Mutations in a minibinder against a gibberellin 3-beta-dioxygenase 1-like protein

A tyrosine on a strand of the target, a gibberellin 3-beta-dioxygenase 1-like protein from Pentapetalae, lay against the helix of a 63-residue minibinder. A strand of the binder paired with a target strand nearby. All structures and effects on binding were computed by a prediction model, and none was measured.

Target sequence: MEEHMNSTDYLLRVMKYKGPQTSDPKIGLLTHTDQSIFTILYQNEVGGLEVLTKDEKWISYNPSPNSFVVMSGDSLHAWSNGRLHSPLHRVMMSGNETRYCVALFTIPKDGCIIKAPEELVDEEHPLLYKPFDFAELLNYRYSEKGLRDKNVLRAYCGV

Starting binder: MKIKNPLKLPPNFKIEDFGIDVAKELIKKAQEADEEEEEDDDDDIEIFGEVEITPNGVRYLPN

A model of the two together, with the target as the first chain:
């Protein structure tokens, strides 16, 4: 019974990335996945968002004044038992301009346990992730070990 | 992580109100509120504001 999707929480965040004041590219945000269900991003005219494809190729997403970038997060990846991809992404900065970004995170409500529905688990699609609490996943993500892991979800609750 | 200013949304703001125009306005407000750059921070990312949007209204997160 998953009719509680209407009870999903939303976290709205405004972020600023200061230009490094050099033409050499610098990391503005280290490579990671989001723990959210969905992440919806709006960027100002200053770019820097790069997303890693399944073919391990970095793609730059240039800012567009009339569009969002929408990414699936770790919670949706786990709920779908791996059917939906949660991409690694980073922010790379160069030059003097400041990048502003608005992120809308759709996140599980407090106390919600994320687990794949039984319908998505069978012999051909074995369970990939143990059921987990979103807040506990976030605590792991920001722990000393979690900050170094690129694949936080697998490390925390992989089967 | 340092939150400089909380987002100032109307108290009755609902998730369906969010869109491109709101995102543009939030960035504009962040640019206008950015009165100075604090140089005591080696991280070049700053969270300017963070707020939870619920069916019952806007809830500002602590710290």

Each variant was made from the best design so far and compared with it. All mutations were in the binder.

(1) A30G removed a helix methyl group that rested on target Y100. The rank was essentially unchanged, and the starting design was kept. G30 only grazed Y100, but binder F48 gained contact with that ring and target M15, possibly compensating.

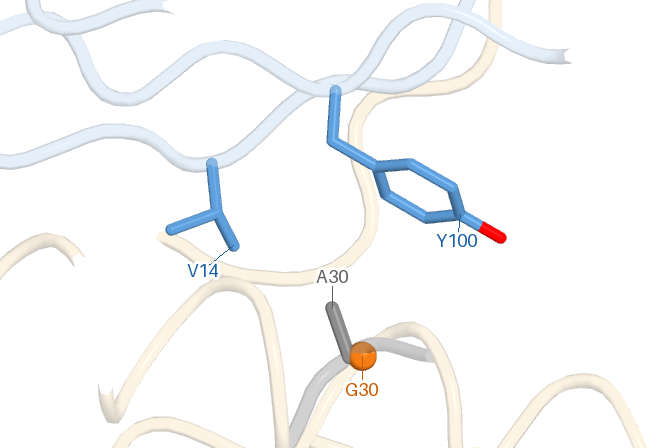
A30G near target V14 and Y100, with the old side chain in gray, the new one in orange and target residues in blue. In every panel, a dashed line is a polar contact in that particular model; the text counts only contacts that most of the models share.

(2) F18Y+A30R+E39G+V51I altered loop residue F18, which lay against target L12, F68, V102 and L104; A30, on target Y100; loop residue E39, without a stable partner; and strand residue V51, paired with target L12. The variant ranked far lower. No reliable pose emerged, so crowding or added polarity at hydrophobic contacts remained only a possible cause.

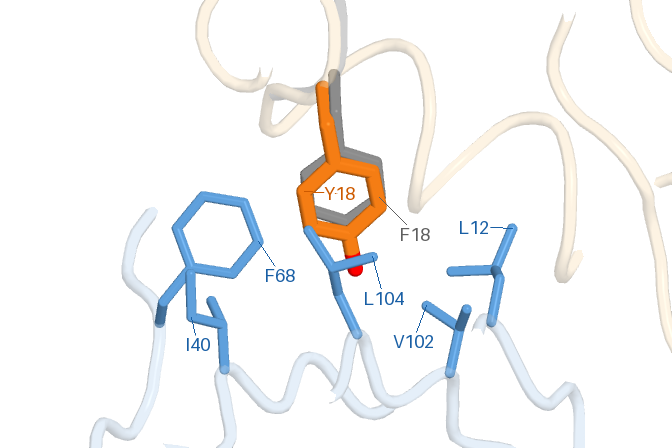
F18Y with target L12, I40, F68, V102 and L104.

(3) G49L added a side chain to a strand residue whose backbone hydrogen-bonded to target V14. The modelled interaction became much stronger, making this the best design so far. L49 kept the bond and also packed against V14. Nearby, binder L9 reached target L12, while binder L7 and L26 lost contacts. Leucine probably both covered hydrophobic surface and suited a strand better than flexible glycine.

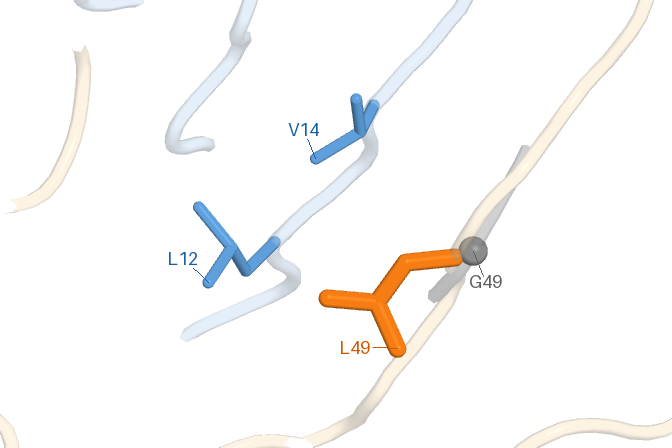
G49L with target L12 and V14.

(4) F48E replaced a strand residue that paired with target V14 and lay against V14, M15 and K16. The variant ranked lower. E48 held no stable contact, and the binder shifted, losing the hydrogen bonds from its K24 to target P65 and N66. The aromatic ring had probably helped seat the strand in a way that a carboxylate could not.

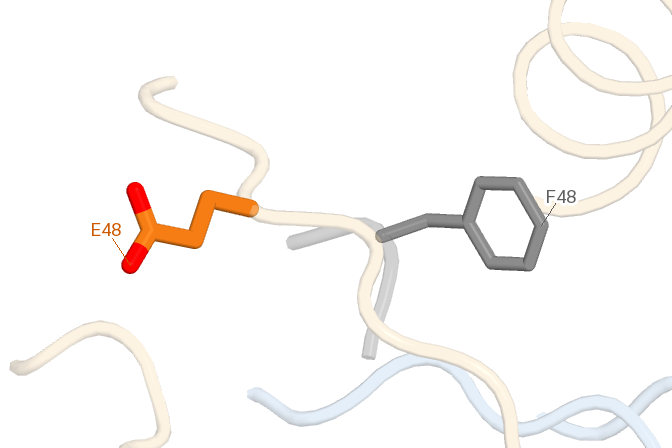
F48E, with the earlier binder superimposed on the variant's pose and no target residue near enough to draw.

(5) I20L changed a helix residue nestled against target Y42, N66, S67 and F68. The rank hardly moved, and the mutation was not retained. Leucine reached the same residues, suggesting that this patch accepted either branching pattern.

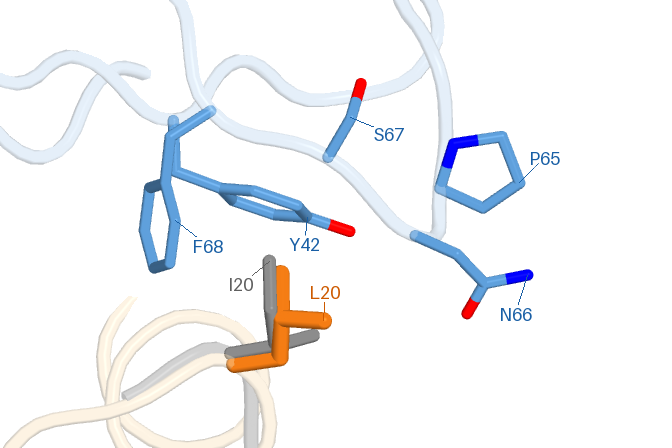
I20L with target Y42, P65, N66, S67 and F68.

(6) A23G+E39L+E50K+P55A changed helix residue A23, on target Y42 and V102, and strand residue E50, which touched target L11 and formed a salt bridge with R13. Loop residues E39 and P55 had only marginal contacts. The modelled interaction weakened. The pose shifted, G23 barely reached its former partners, and K50 had no stable contact. Lost helix packing and the charge reversal were both plausible causes.

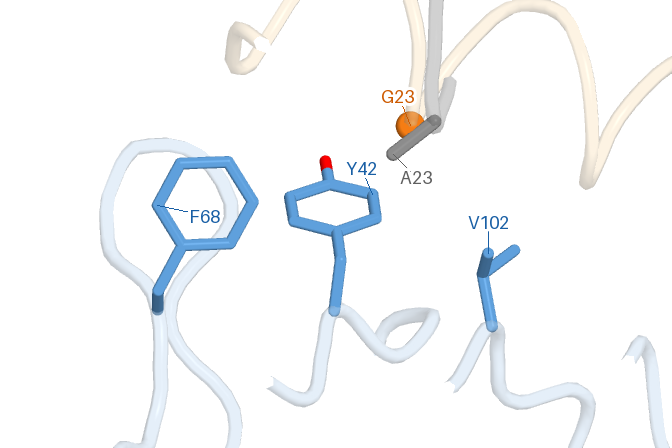
A23G with target Y42, F68 and V102.

(7) E50K alone reversed the charge facing target R13. This variant ranked lower. K50 found no stable partner, and the binder moved, separating its F18 from target L12 and its A23 from target V102. The salt bridge had probably helped align the strand, whereas lysine would be repelled by R13.

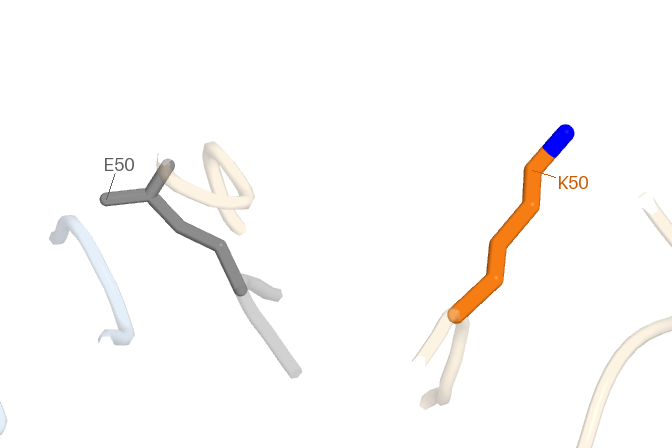
E50K, with the earlier binder overlaid on the variant's pose and no target residue within drawing range.

(8) G19S+K24R+Q31I+T54S altered loop residues G19, which grazed target F68, and T54, which touched target D9. In the helix, K24 lay on target Y42 and hydrogen-bonded to N66 and the P65 backbone, while Q31 rested on target Y100. The modelled interaction grew stronger, and this became the best design so far. R24 kept the lysine's contacts and added a hydrogen bond to Y42, I31 packed on Y100, and both serines made only faint contact. Binder L7 also regained target V14. The added bond or a more hydrophobic neighbor for Y100 may have helped, but neither was tested alone.

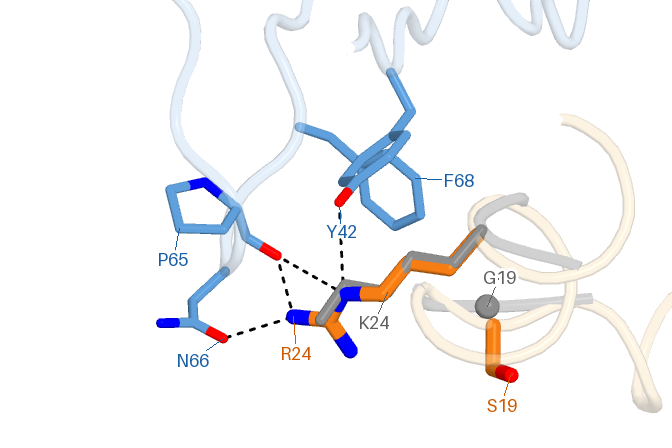
K24R and G19S with target Y42, P65, N66 and F68.

(9) V51T exchanged a methyl for a hydroxyl on the strand residue that paired with and packed against target L12. The rank fell sharply. T51 kept both interactions, although binder F48 lost target M15 and Y100. The contacts did not fully explain so large a drop, but burying a polar group against leucine may have been costly.

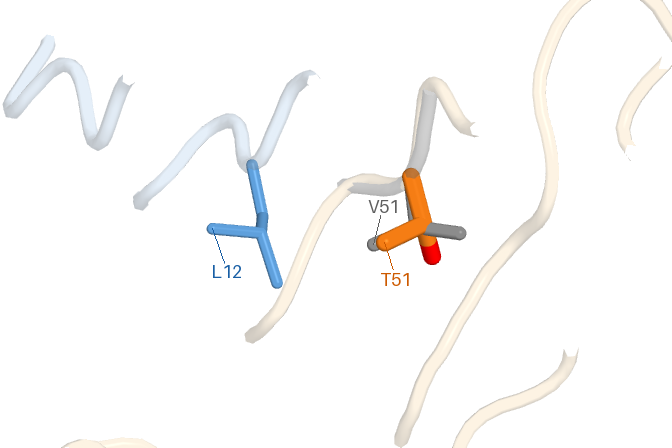
V51T with target L12.

(10) A23M+R24E+I27S+E50L changed A23, on target Y42 and V102; R24, bonded to target Y42, P65 and N66; helix residue I27, which spanned target Y42, Q43, N44, Y100 and V102; and E50, the partner of target R13. A much weaker modelled interaction resulted. M23 additionally reached target I40 and L41, but E24 and S27 kept only packing on Y42, and L50 touched R13 without a salt bridge. These losses together probably outweighed the added packing.

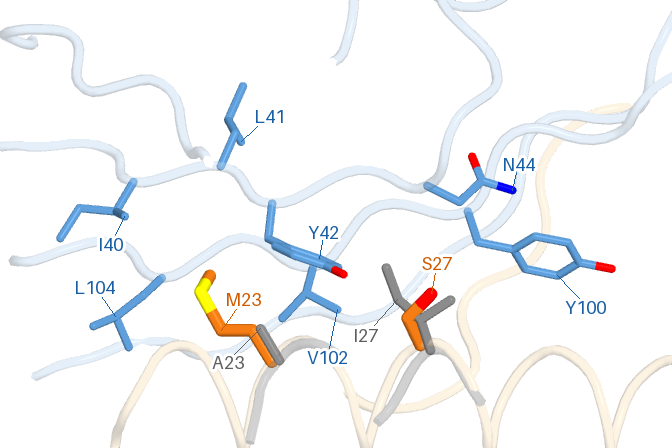
I27S and A23M with target I40, L41, Y42, N44, Y100, V102 and L104.

(11) I27L on its own reshaped the side chain lying between target Y42 and Y100. The variant ranked about the same and was not carried forward. L27 kept the isoleucine's partners and added target C101, while binder A30 lost Y100. Hydrophobic bulk seemed to matter more here than exact shape.

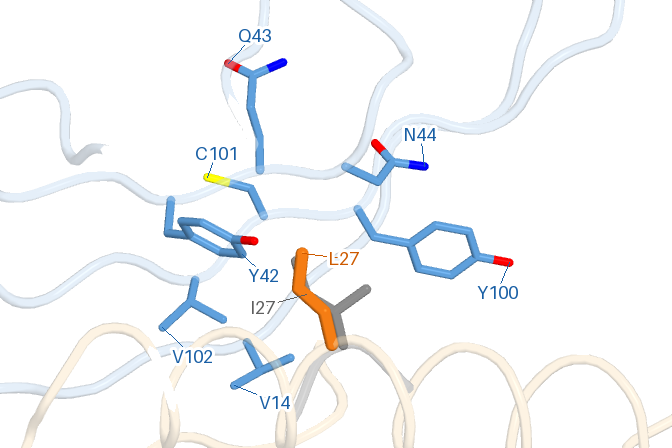
I27L with target V14, Y42, Q43, N44, Y100, C101 and V102.

(12) L26A+E46M+I47R+E52M altered helix residue L26, on target V14, and part of the strand. There, E46 formed a backbone pairing and a salt bridge with target K16, I47 touched target R13, and E52 sat near the like-charged target D9. The variant ranked far lower. A26 scarcely reached V14, M46 lay on target M15 and Y17, and M52 touched D9 and I107. Backbone pairing with K16 passed to R47, and pairing with target K18 passed from binder D44 to I45. This slip in register and the lost salt bridge may have contributed.

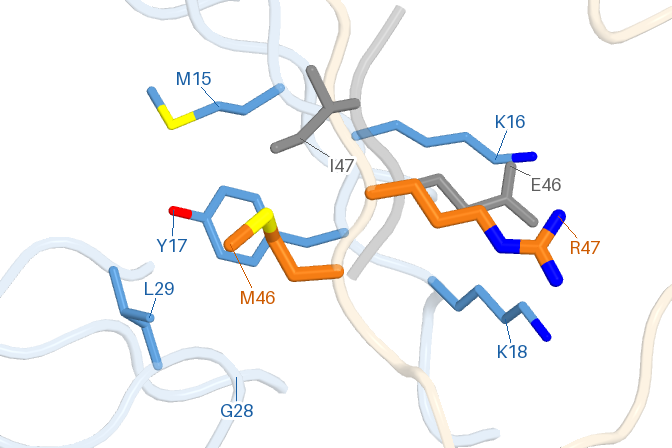
E46M and I47R with target M15, K16, Y17, K18, G28 and L29, the earlier binder being superimposed on the variant's pose.

(13) L7Q made polar a loop residue that rested on target V14. The modelled interaction became weaker. Q7 only brushed V14, and binder F48 lost target Y100. An amide was probably a poorer cover than leucine for this hydrophobic surface.

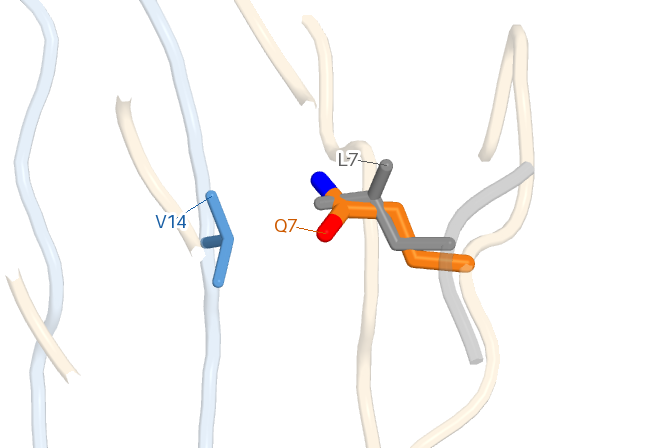
L7Q with target V14.

(14) R24K+D44E+E52L+S54T changed R24, bonded to target Y42, P65 and N66; loop residue D44, backbone-paired with target K18; and E52 and S54, both near target D9. The rank stayed level, leaving the best design so far in place. K24 bonded only to N66, E44 kept its pairing and added a salt bridge to target K26, L52 made slight contacts, and T54 packed on D9. Either arginine was dispensable or the other mutations offset its loss.

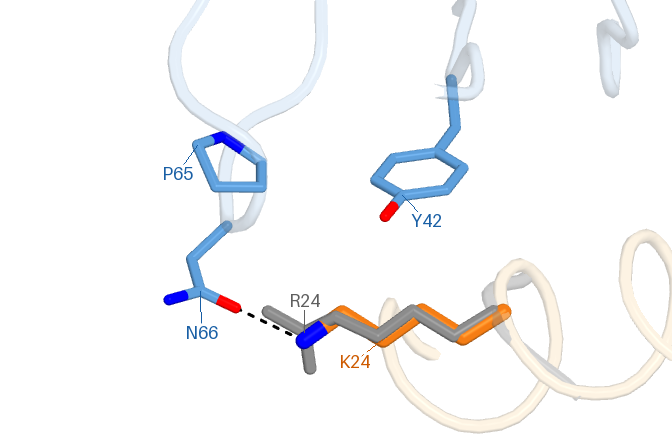
R24K with target Y42, P65 and N66.

(15) D42Y+E46Q+E52Y+I53L altered loop residue D42, which grazed target K18; E46, salt-bridged to target K16; E52, near target D9; and strand residue I53, which paired with target Y10 and packed on L12. The variant ranked lower. Q46 kept its backbone bond without the salt bridge, L53 turned its packing from L12 to Y10, and both new tyrosines barely met the target. The lost charge pair or reduced cover of L12 could have been responsible.

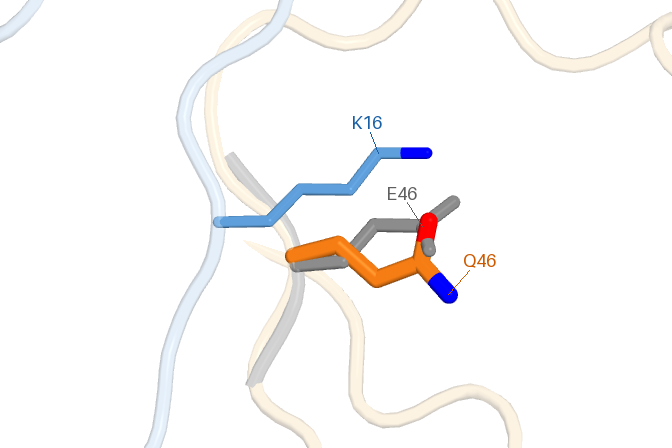
E46Q with target K16.

(16) R24L+I27V+D44A+V51A changed R24 and I27, both against target Y42 and its neighbors, along with D44 and V51, paired with target K18 and L12. The modelled interaction weakened greatly. The pose shifted, L24 and V27 packed only on Y42, and both alanines lost their backbone pairing. Loosening helix and strand together probably unseated the binder.

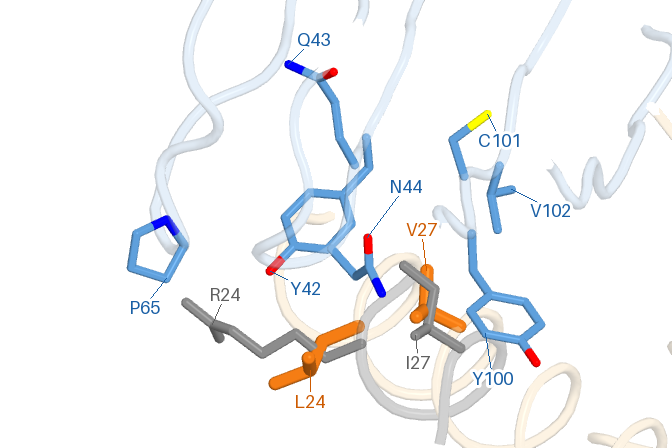
I27V and R24L with target Y42, Q43, N44, P65, Y100, C101 and V102.

(17) I45V shortened a strand residue lying on target Y17. The rank was effectively unchanged, and the mutation was not adopted. V45 still packed against Y17, so the extra carbon appeared unnecessary.

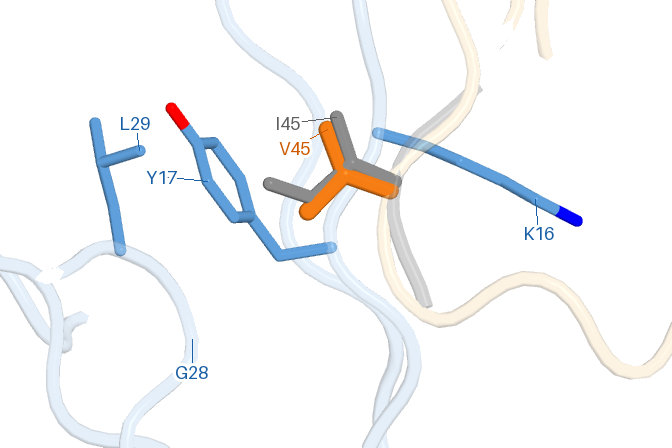
I45V with target K16, Y17, G28 and L29.

Variant 8 was the best design overall. It carried G19S+K24R+Q31I+G49L+T54S and ranked far higher than the start, with a confidently predicted interface.

Final binder: MKIKNPLKLPPNFKIEDFSIDVARELIKKAIEADEEEEEDDDDDIEIFLEVEISPNGVRYLPN

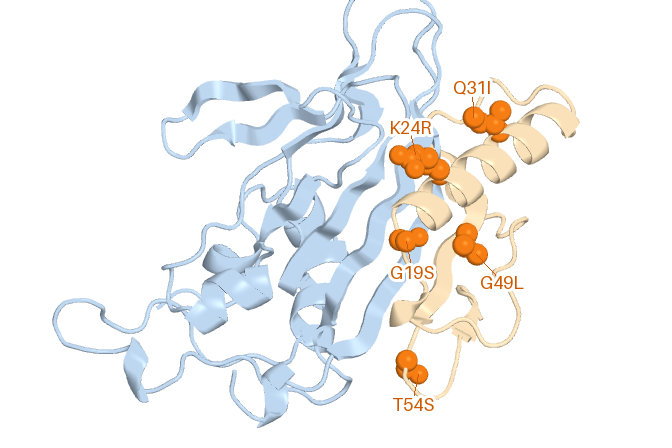
The final complex, with the target in pale blue, the binder in pale orange and side chains differing from the start as orange spheres.

The predictions favored a binder strand paired in register along target Y10 to K18, with hydrophobic side chains covering target L12 and V14. Single mutations supported binder L49, V51 and F48, together with L7 from the loop. They also supported the acidic E50 opposite target R13, while similar evidence for E46 opposite target K16 came only from combined mutations.

On the helix, the favored designs placed aliphatic side chains at positions 20 and 27 against the target surface around Y42, with isoleucine and leucine ranking alike. They held arginine or lysine at 24, near target N66, and the best had isoleucine at 31, on target Y100. Positions 30 and 45 tolerated slightly smaller residues. The predictions disfavored the polar replacements tried at 7, 48 and 51, a positive charge at 50, and combinations that shrank residue 27 while removing the hydrogen bonds from residue 24.